# Shaping a nanobody against a bacterial S4 domain protein

Our target was a bacterial S4 domain protein: MRLDKFLKLYRIIKRRTLAQQACDDGFVLVNGRPAKSGKELSQNDEVTVNFTQAGNRVRVKILRLRDGNVVSPEDISVTEEKLQ

The starting binder was this 122-residue nanobody: QVQLQESGGGLVQAGGSLRLSCAASGTLSNVIFMGWYRQAPGKEREFVATIFGNGGTNYADSVKGRFTISRDNAKNTVYLQMNSLKPEDTAVYYCAVLQMSRSEGTGNYAYWGQGTQVTVSS

The site combined Y10 and R11 of the target, at the end of a helix, with a stretch from V70 to E80 that ran from a loop into a strand. The nanobody's aromatic residues gathered around target V71 and P73, while its CDR3 formed backbone hydrogen bonds with the strand.

Every structure and binding effect here was predicted, and none was measured in an experiment. Numbering runs sequentially along each chain rather than by an antibody scheme. Each candidate was made from, and compared with, the best design up to that point, the current lead.

## CDR3 and the surface facing target V71 and P73

We begin with R102→P + Y109→S, which was expected to bind more strongly than the starting design. Position 102 only grazed target E80 either way. Y109 had no steady contact, whereas serine hydrogen-bonded to the backbone of target V78. New packing also appeared against target Y10, V58 and P73, perhaps outweighing two lost hydrogen bonds to R11 and a lost contact with V71. This pair became the current lead.

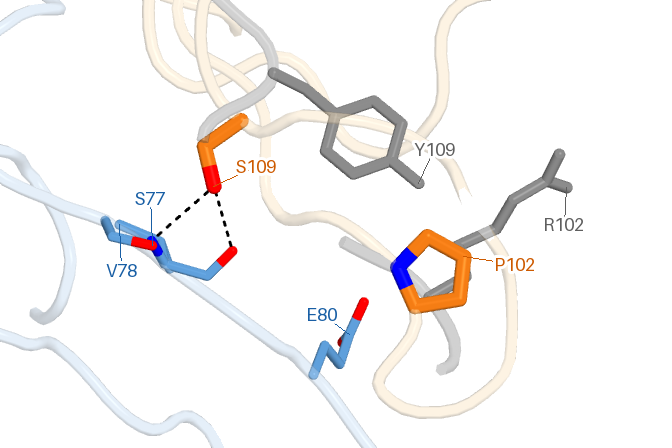
R102→P + Y109→S near target S77, V78 and E80, with old side chains gray, new ones orange and target residues blue. Here and below, any dashes link polar atoms that lie close in one sampled model; only those that persist from model to model count as bonds in the text.

Next came T50→W + Q99→M: a far worse binder, by prediction. Tryptophan packed against target V71 as threonine had, and position 99 still only brushed target V78. The contacts did not explain the drop.

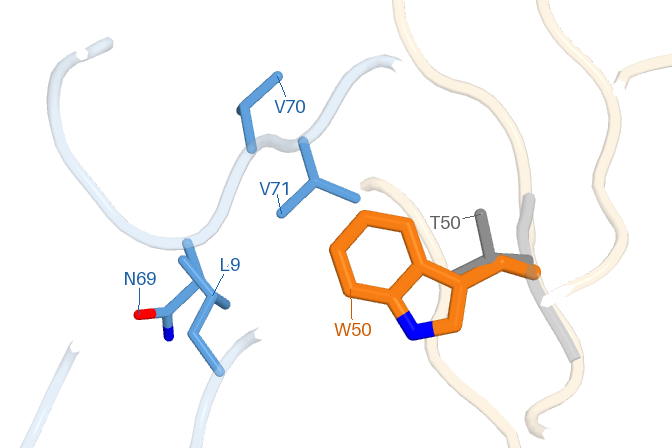
T50→W beside target L9, N69, V70 and V71.

In CDR1, I32→F + F33→D sharply reduced computed affinity. I32 had rested on target V78, and F33 on target Y10, V71, S72 and P73. The candidate could not be placed reliably. A charge on that largely nonpolar patch was a plausible cause, though added bulk at 32 may also have mattered.

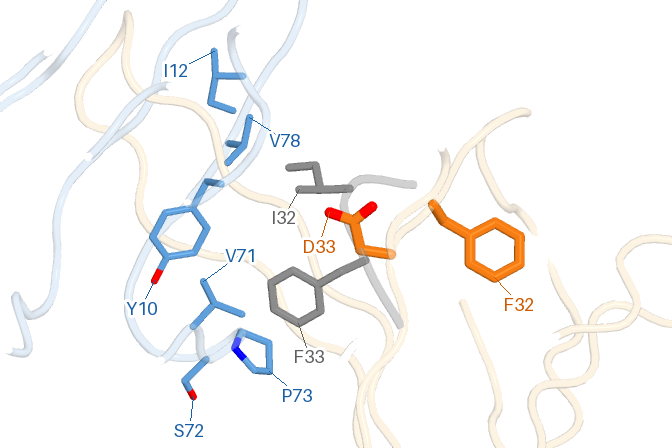
I32→F + F33→D laid onto the earlier pose, near target Y10, V71, P73 and V78.

N54→I + L98→E was predicted to make the nanobody far less potent at binding. N54 had hardly reached target K14, but L98 had nestled against target Y10, P73 and I76. No dependable pose emerged. Burying a carboxylate is costly, so glutamate was the likelier culprit.

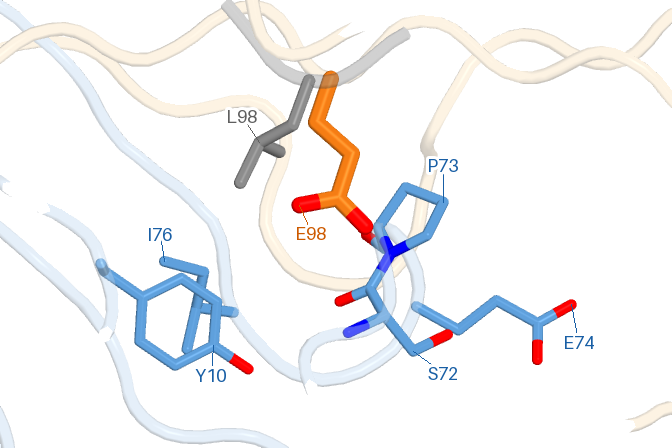
L98→E laid onto the earlier pose, near target Y10, P73 and I76.

Against the target, S101→V + A110→G performed better than the current lead in the modelling. Valine lost serine's extra hydrogen bond to target V78 but kept the backbone pairing with V78 and E80, and its branched side chain may have favored a strand shape. Glycine largely withdrew from target P73, while binder S109 gained packing on target S77. Both replacements were carried forward, their separate contributions unknown.

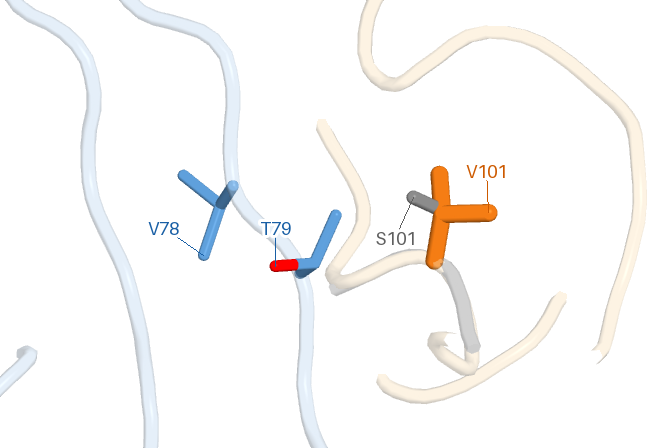
S101→V alongside target V78 and T79.

The L98→P + Y111→W candidate was expected to bind far more weakly than the current lead. Y111 had only skimmed target P73, whereas L98 had lain against target Y10, P73 and I76. The new pose was uncertain, but proline, short and lacking a backbone NH, could have disturbed both packing and loop shape.

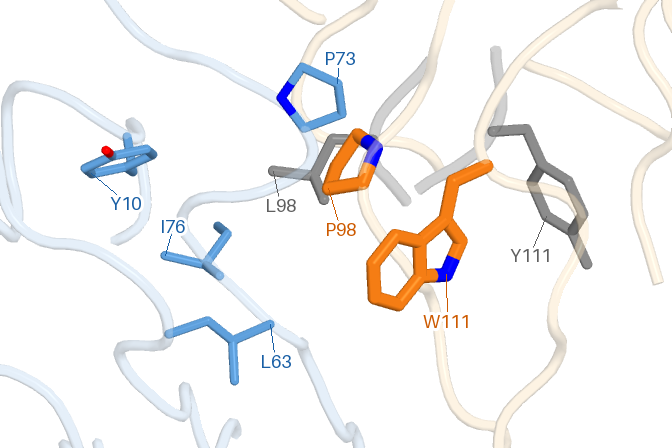
L98→P + Y111→W with target Y10, L63, P73 and I76.

Then Q99→M + G110→A: a worse predicted binder. Position 99 stayed marginal. Alanine regained its packing on target P73, yet binder S109 lost target S77. That suggested glycine let the loop settle better, although methionine's share could not be separated out.

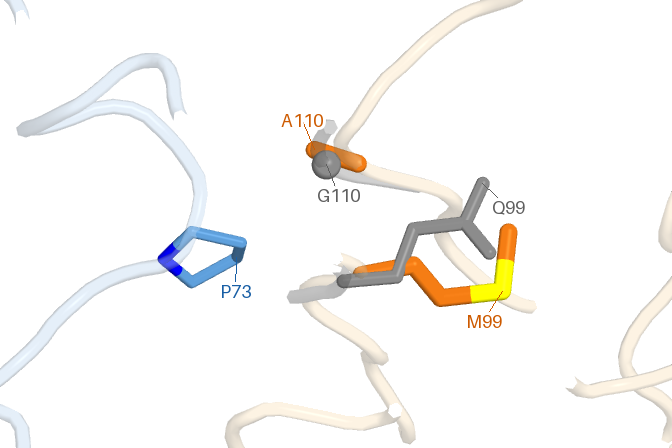
Q99→M + G110→A with target P73.

## Around target R11 and along the strand

In CDR2, G56→D + N58→M enhanced computed affinity. G56 had no stable partner, but aspartate formed a salt bridge with target R11. Methionine gave up asparagine's hydrogen bond to the backbone of target N69 and made only glancing contacts, so the charge pair was the more apparent explanation. Both joined the current lead.

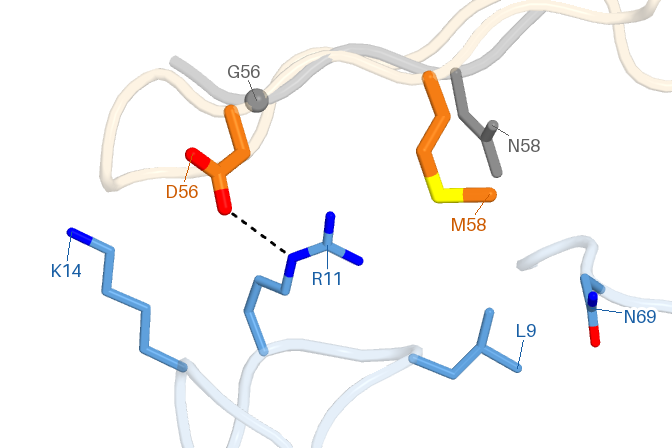
G56→D + N58→M near target L9, R11, K14 and N69.

F33→M + S109→T was predicted to leave the nanobody far less potent at binding. Methionine held target V71 and P73 but lost Y10 and S72, and binder F47 came off target V70. Threonine kept serine's contacts and added packing on target V78. Suspicion therefore fell on losing the broad, flat ring at 33.

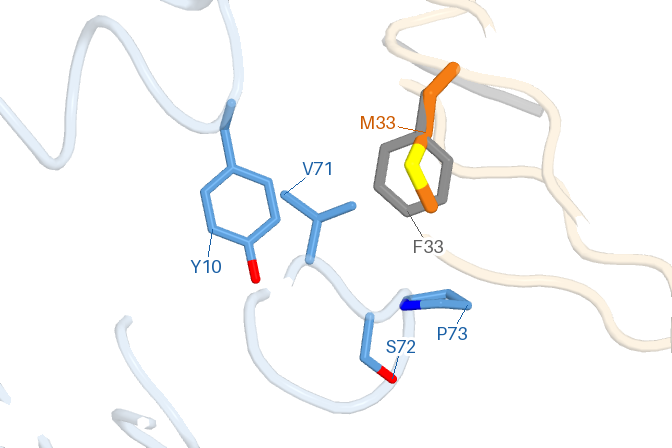
F33→M facing target Y10, V71, S72 and P73.

M100→I + S103→D performed about on par with the current lead in the predictions. Isoleucine stayed on target V78 and E80, trading V58 for T79. Aspartate preserved the backbone bond to target E80 and packed against E81, though that brought like charges together. The strand contacts largely survived, and the lead stood.

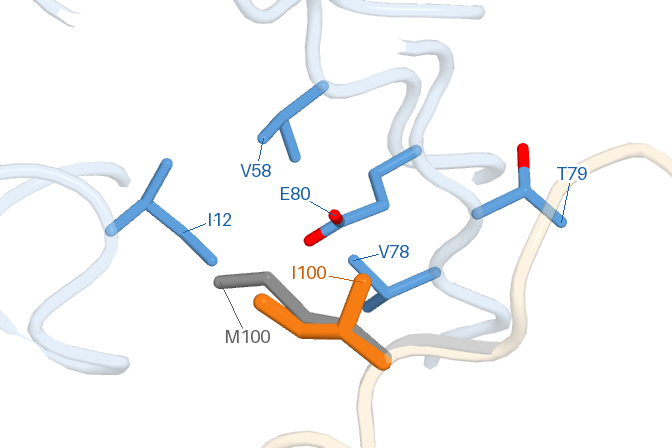
M100→I among target V58, V78, T79 and E80.

The N30→R + S109→Y candidate was expected to bind about as well as the current lead. Arginine turned a faint contact with target E80 into a salt bridge. Tyrosine spread across target S77, V78 and T79 but gave up serine's hydrogen bond. Gains and losses may have cancelled, and neither replacement was kept.

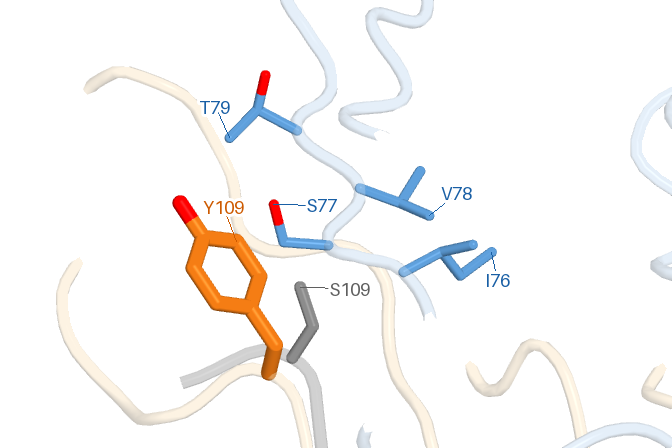
S109→Y along target I76 through T79.

Now N30→G + I32→R: a far worse binder, as modelled. Glycine lost a slight touch on target E80. Arginine abandoned isoleucine's packing on target V78 for a hydrogen bond to the backbone of R11, and binder L98 lost target Y10. Despite small gains along the strand, the lost nonpolar packing was apparently not made up.

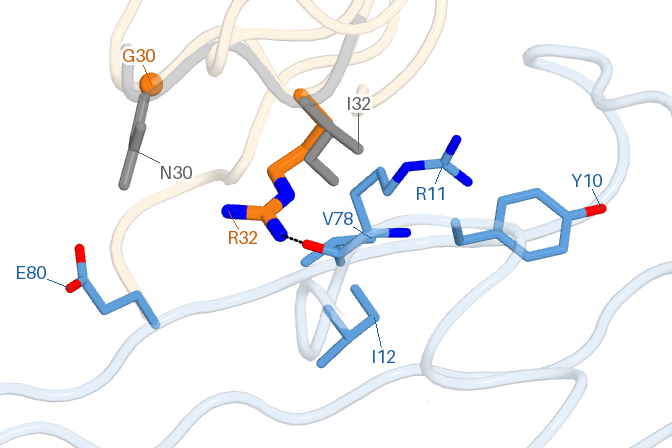
N30→G + I32→R near target Y10, R11, V78 and E80.

N54→S + D56→N reduced predicted affinity. Serine lost only fleeting contacts with target R11 and K14. Asparagine at 56, similar in size to aspartate but neutral, lost the salt bridge to target R11, which supported a role for the negative charge.

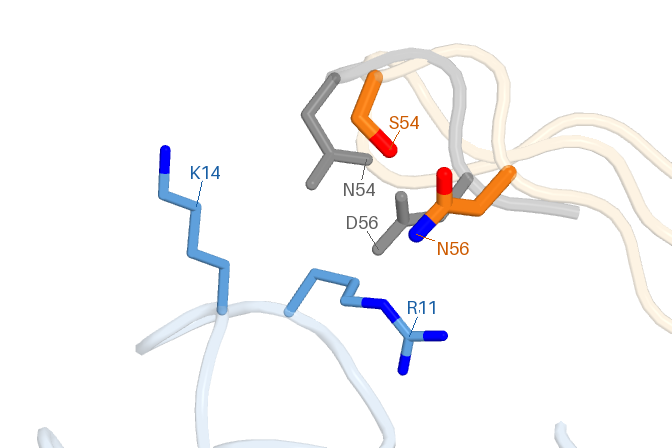
N54→S + D56→N beside target R11 and K14.

## The patch between target Y10 and P73

F33→V + Y111→H made the nanobody far less potent in computed binding. Of phenylalanine's target partners, valine retained only V71, while histidine lost a marginal touch on target P73. Valine was probably too small to span the patch.

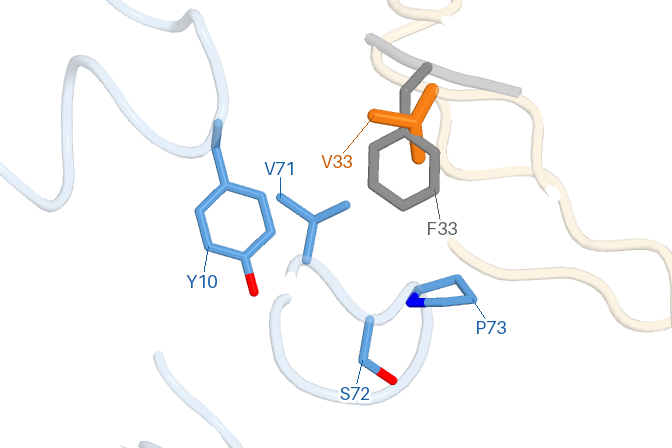
F33→V opposite target Y10, V71, S72 and P73.

V97→Y + L98→N was predicted to perform far worse than the current lead. Position 97 remained at the fringe of target P73. Asparagine hydrogen-bonded to that proline's backbone but surrendered leucine's packing on target Y10, P73 and I76, seemingly a poor exchange on so nonpolar a surface.

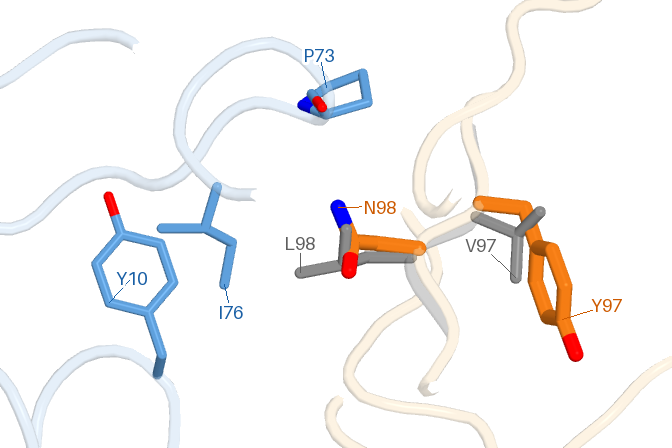
V97→Y + L98→N near target Y10, P73 and I76.

The F33→V + M58→D candidate was expected to bind far more weakly than the current lead. Valine again reached only target V71, and aspartate, peripheral like methionine, merely brushed target N69. Binder T50 and F52 also lost their hold on target V71 and Y10, respectively, hinting that the damage spread to neighbors.

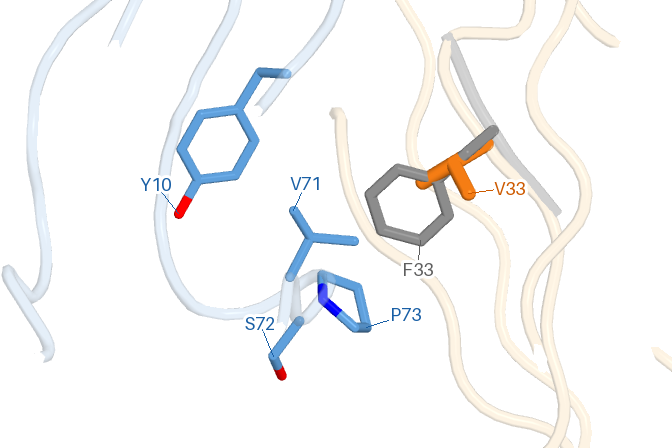
F33→V with target Y10, V71, S72 and P73.

## The whole interface

The best design carried G56→D + N58→M + S101→V + R102→P + Y109→S + A110→G and was predicted to bind far better than the start, with a confidently modelled interface.

Its sequence was: QVQLQESGGGLVQAGGSLRLSCAASGTLSNVIFMGWYRQAPGKEREFVATIFGNGDTMYADSVKGRFTISRDNAKNTVYLQMNSLKPEDTAVYYCAVLQMVPSEGTGNSGYWGQGTQVTVSS

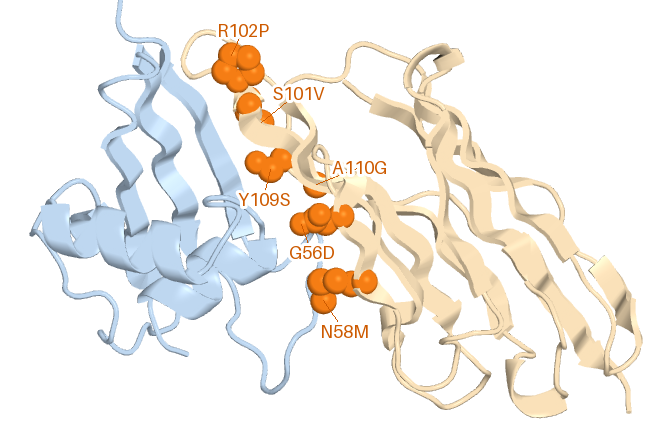
The final complex, with the target pale blue, the binder pale orange and side chains that differ from the start as orange spheres.

So what did this target want? The predictions favored nonpolar cover over target Y10, V71, P73 and I76, with the binder supplying an aromatic ring at 33 and leucine at 98, supported by Y37, F52 and W112. They also favored isoleucine at 32 against target V78, and a negative charge at 56 facing target R11.

Along the target strand, they favored backbone pairing through binder positions 101 and 103, with a hydrophobic side chain at 100. Valine at 101 and glycine at 110 did well together, while 109 accommodated serine or, alongside arginine at 30, tyrosine.

Because replacements came in pairs, the lessons for single positions remained inferences. Still, the predictions argued against removing the ring at 33, putting a polar residue or proline at 98, or neutralizing 56. In the modelled candidates, a new hydrogen bond did not rescue the loss of central packing.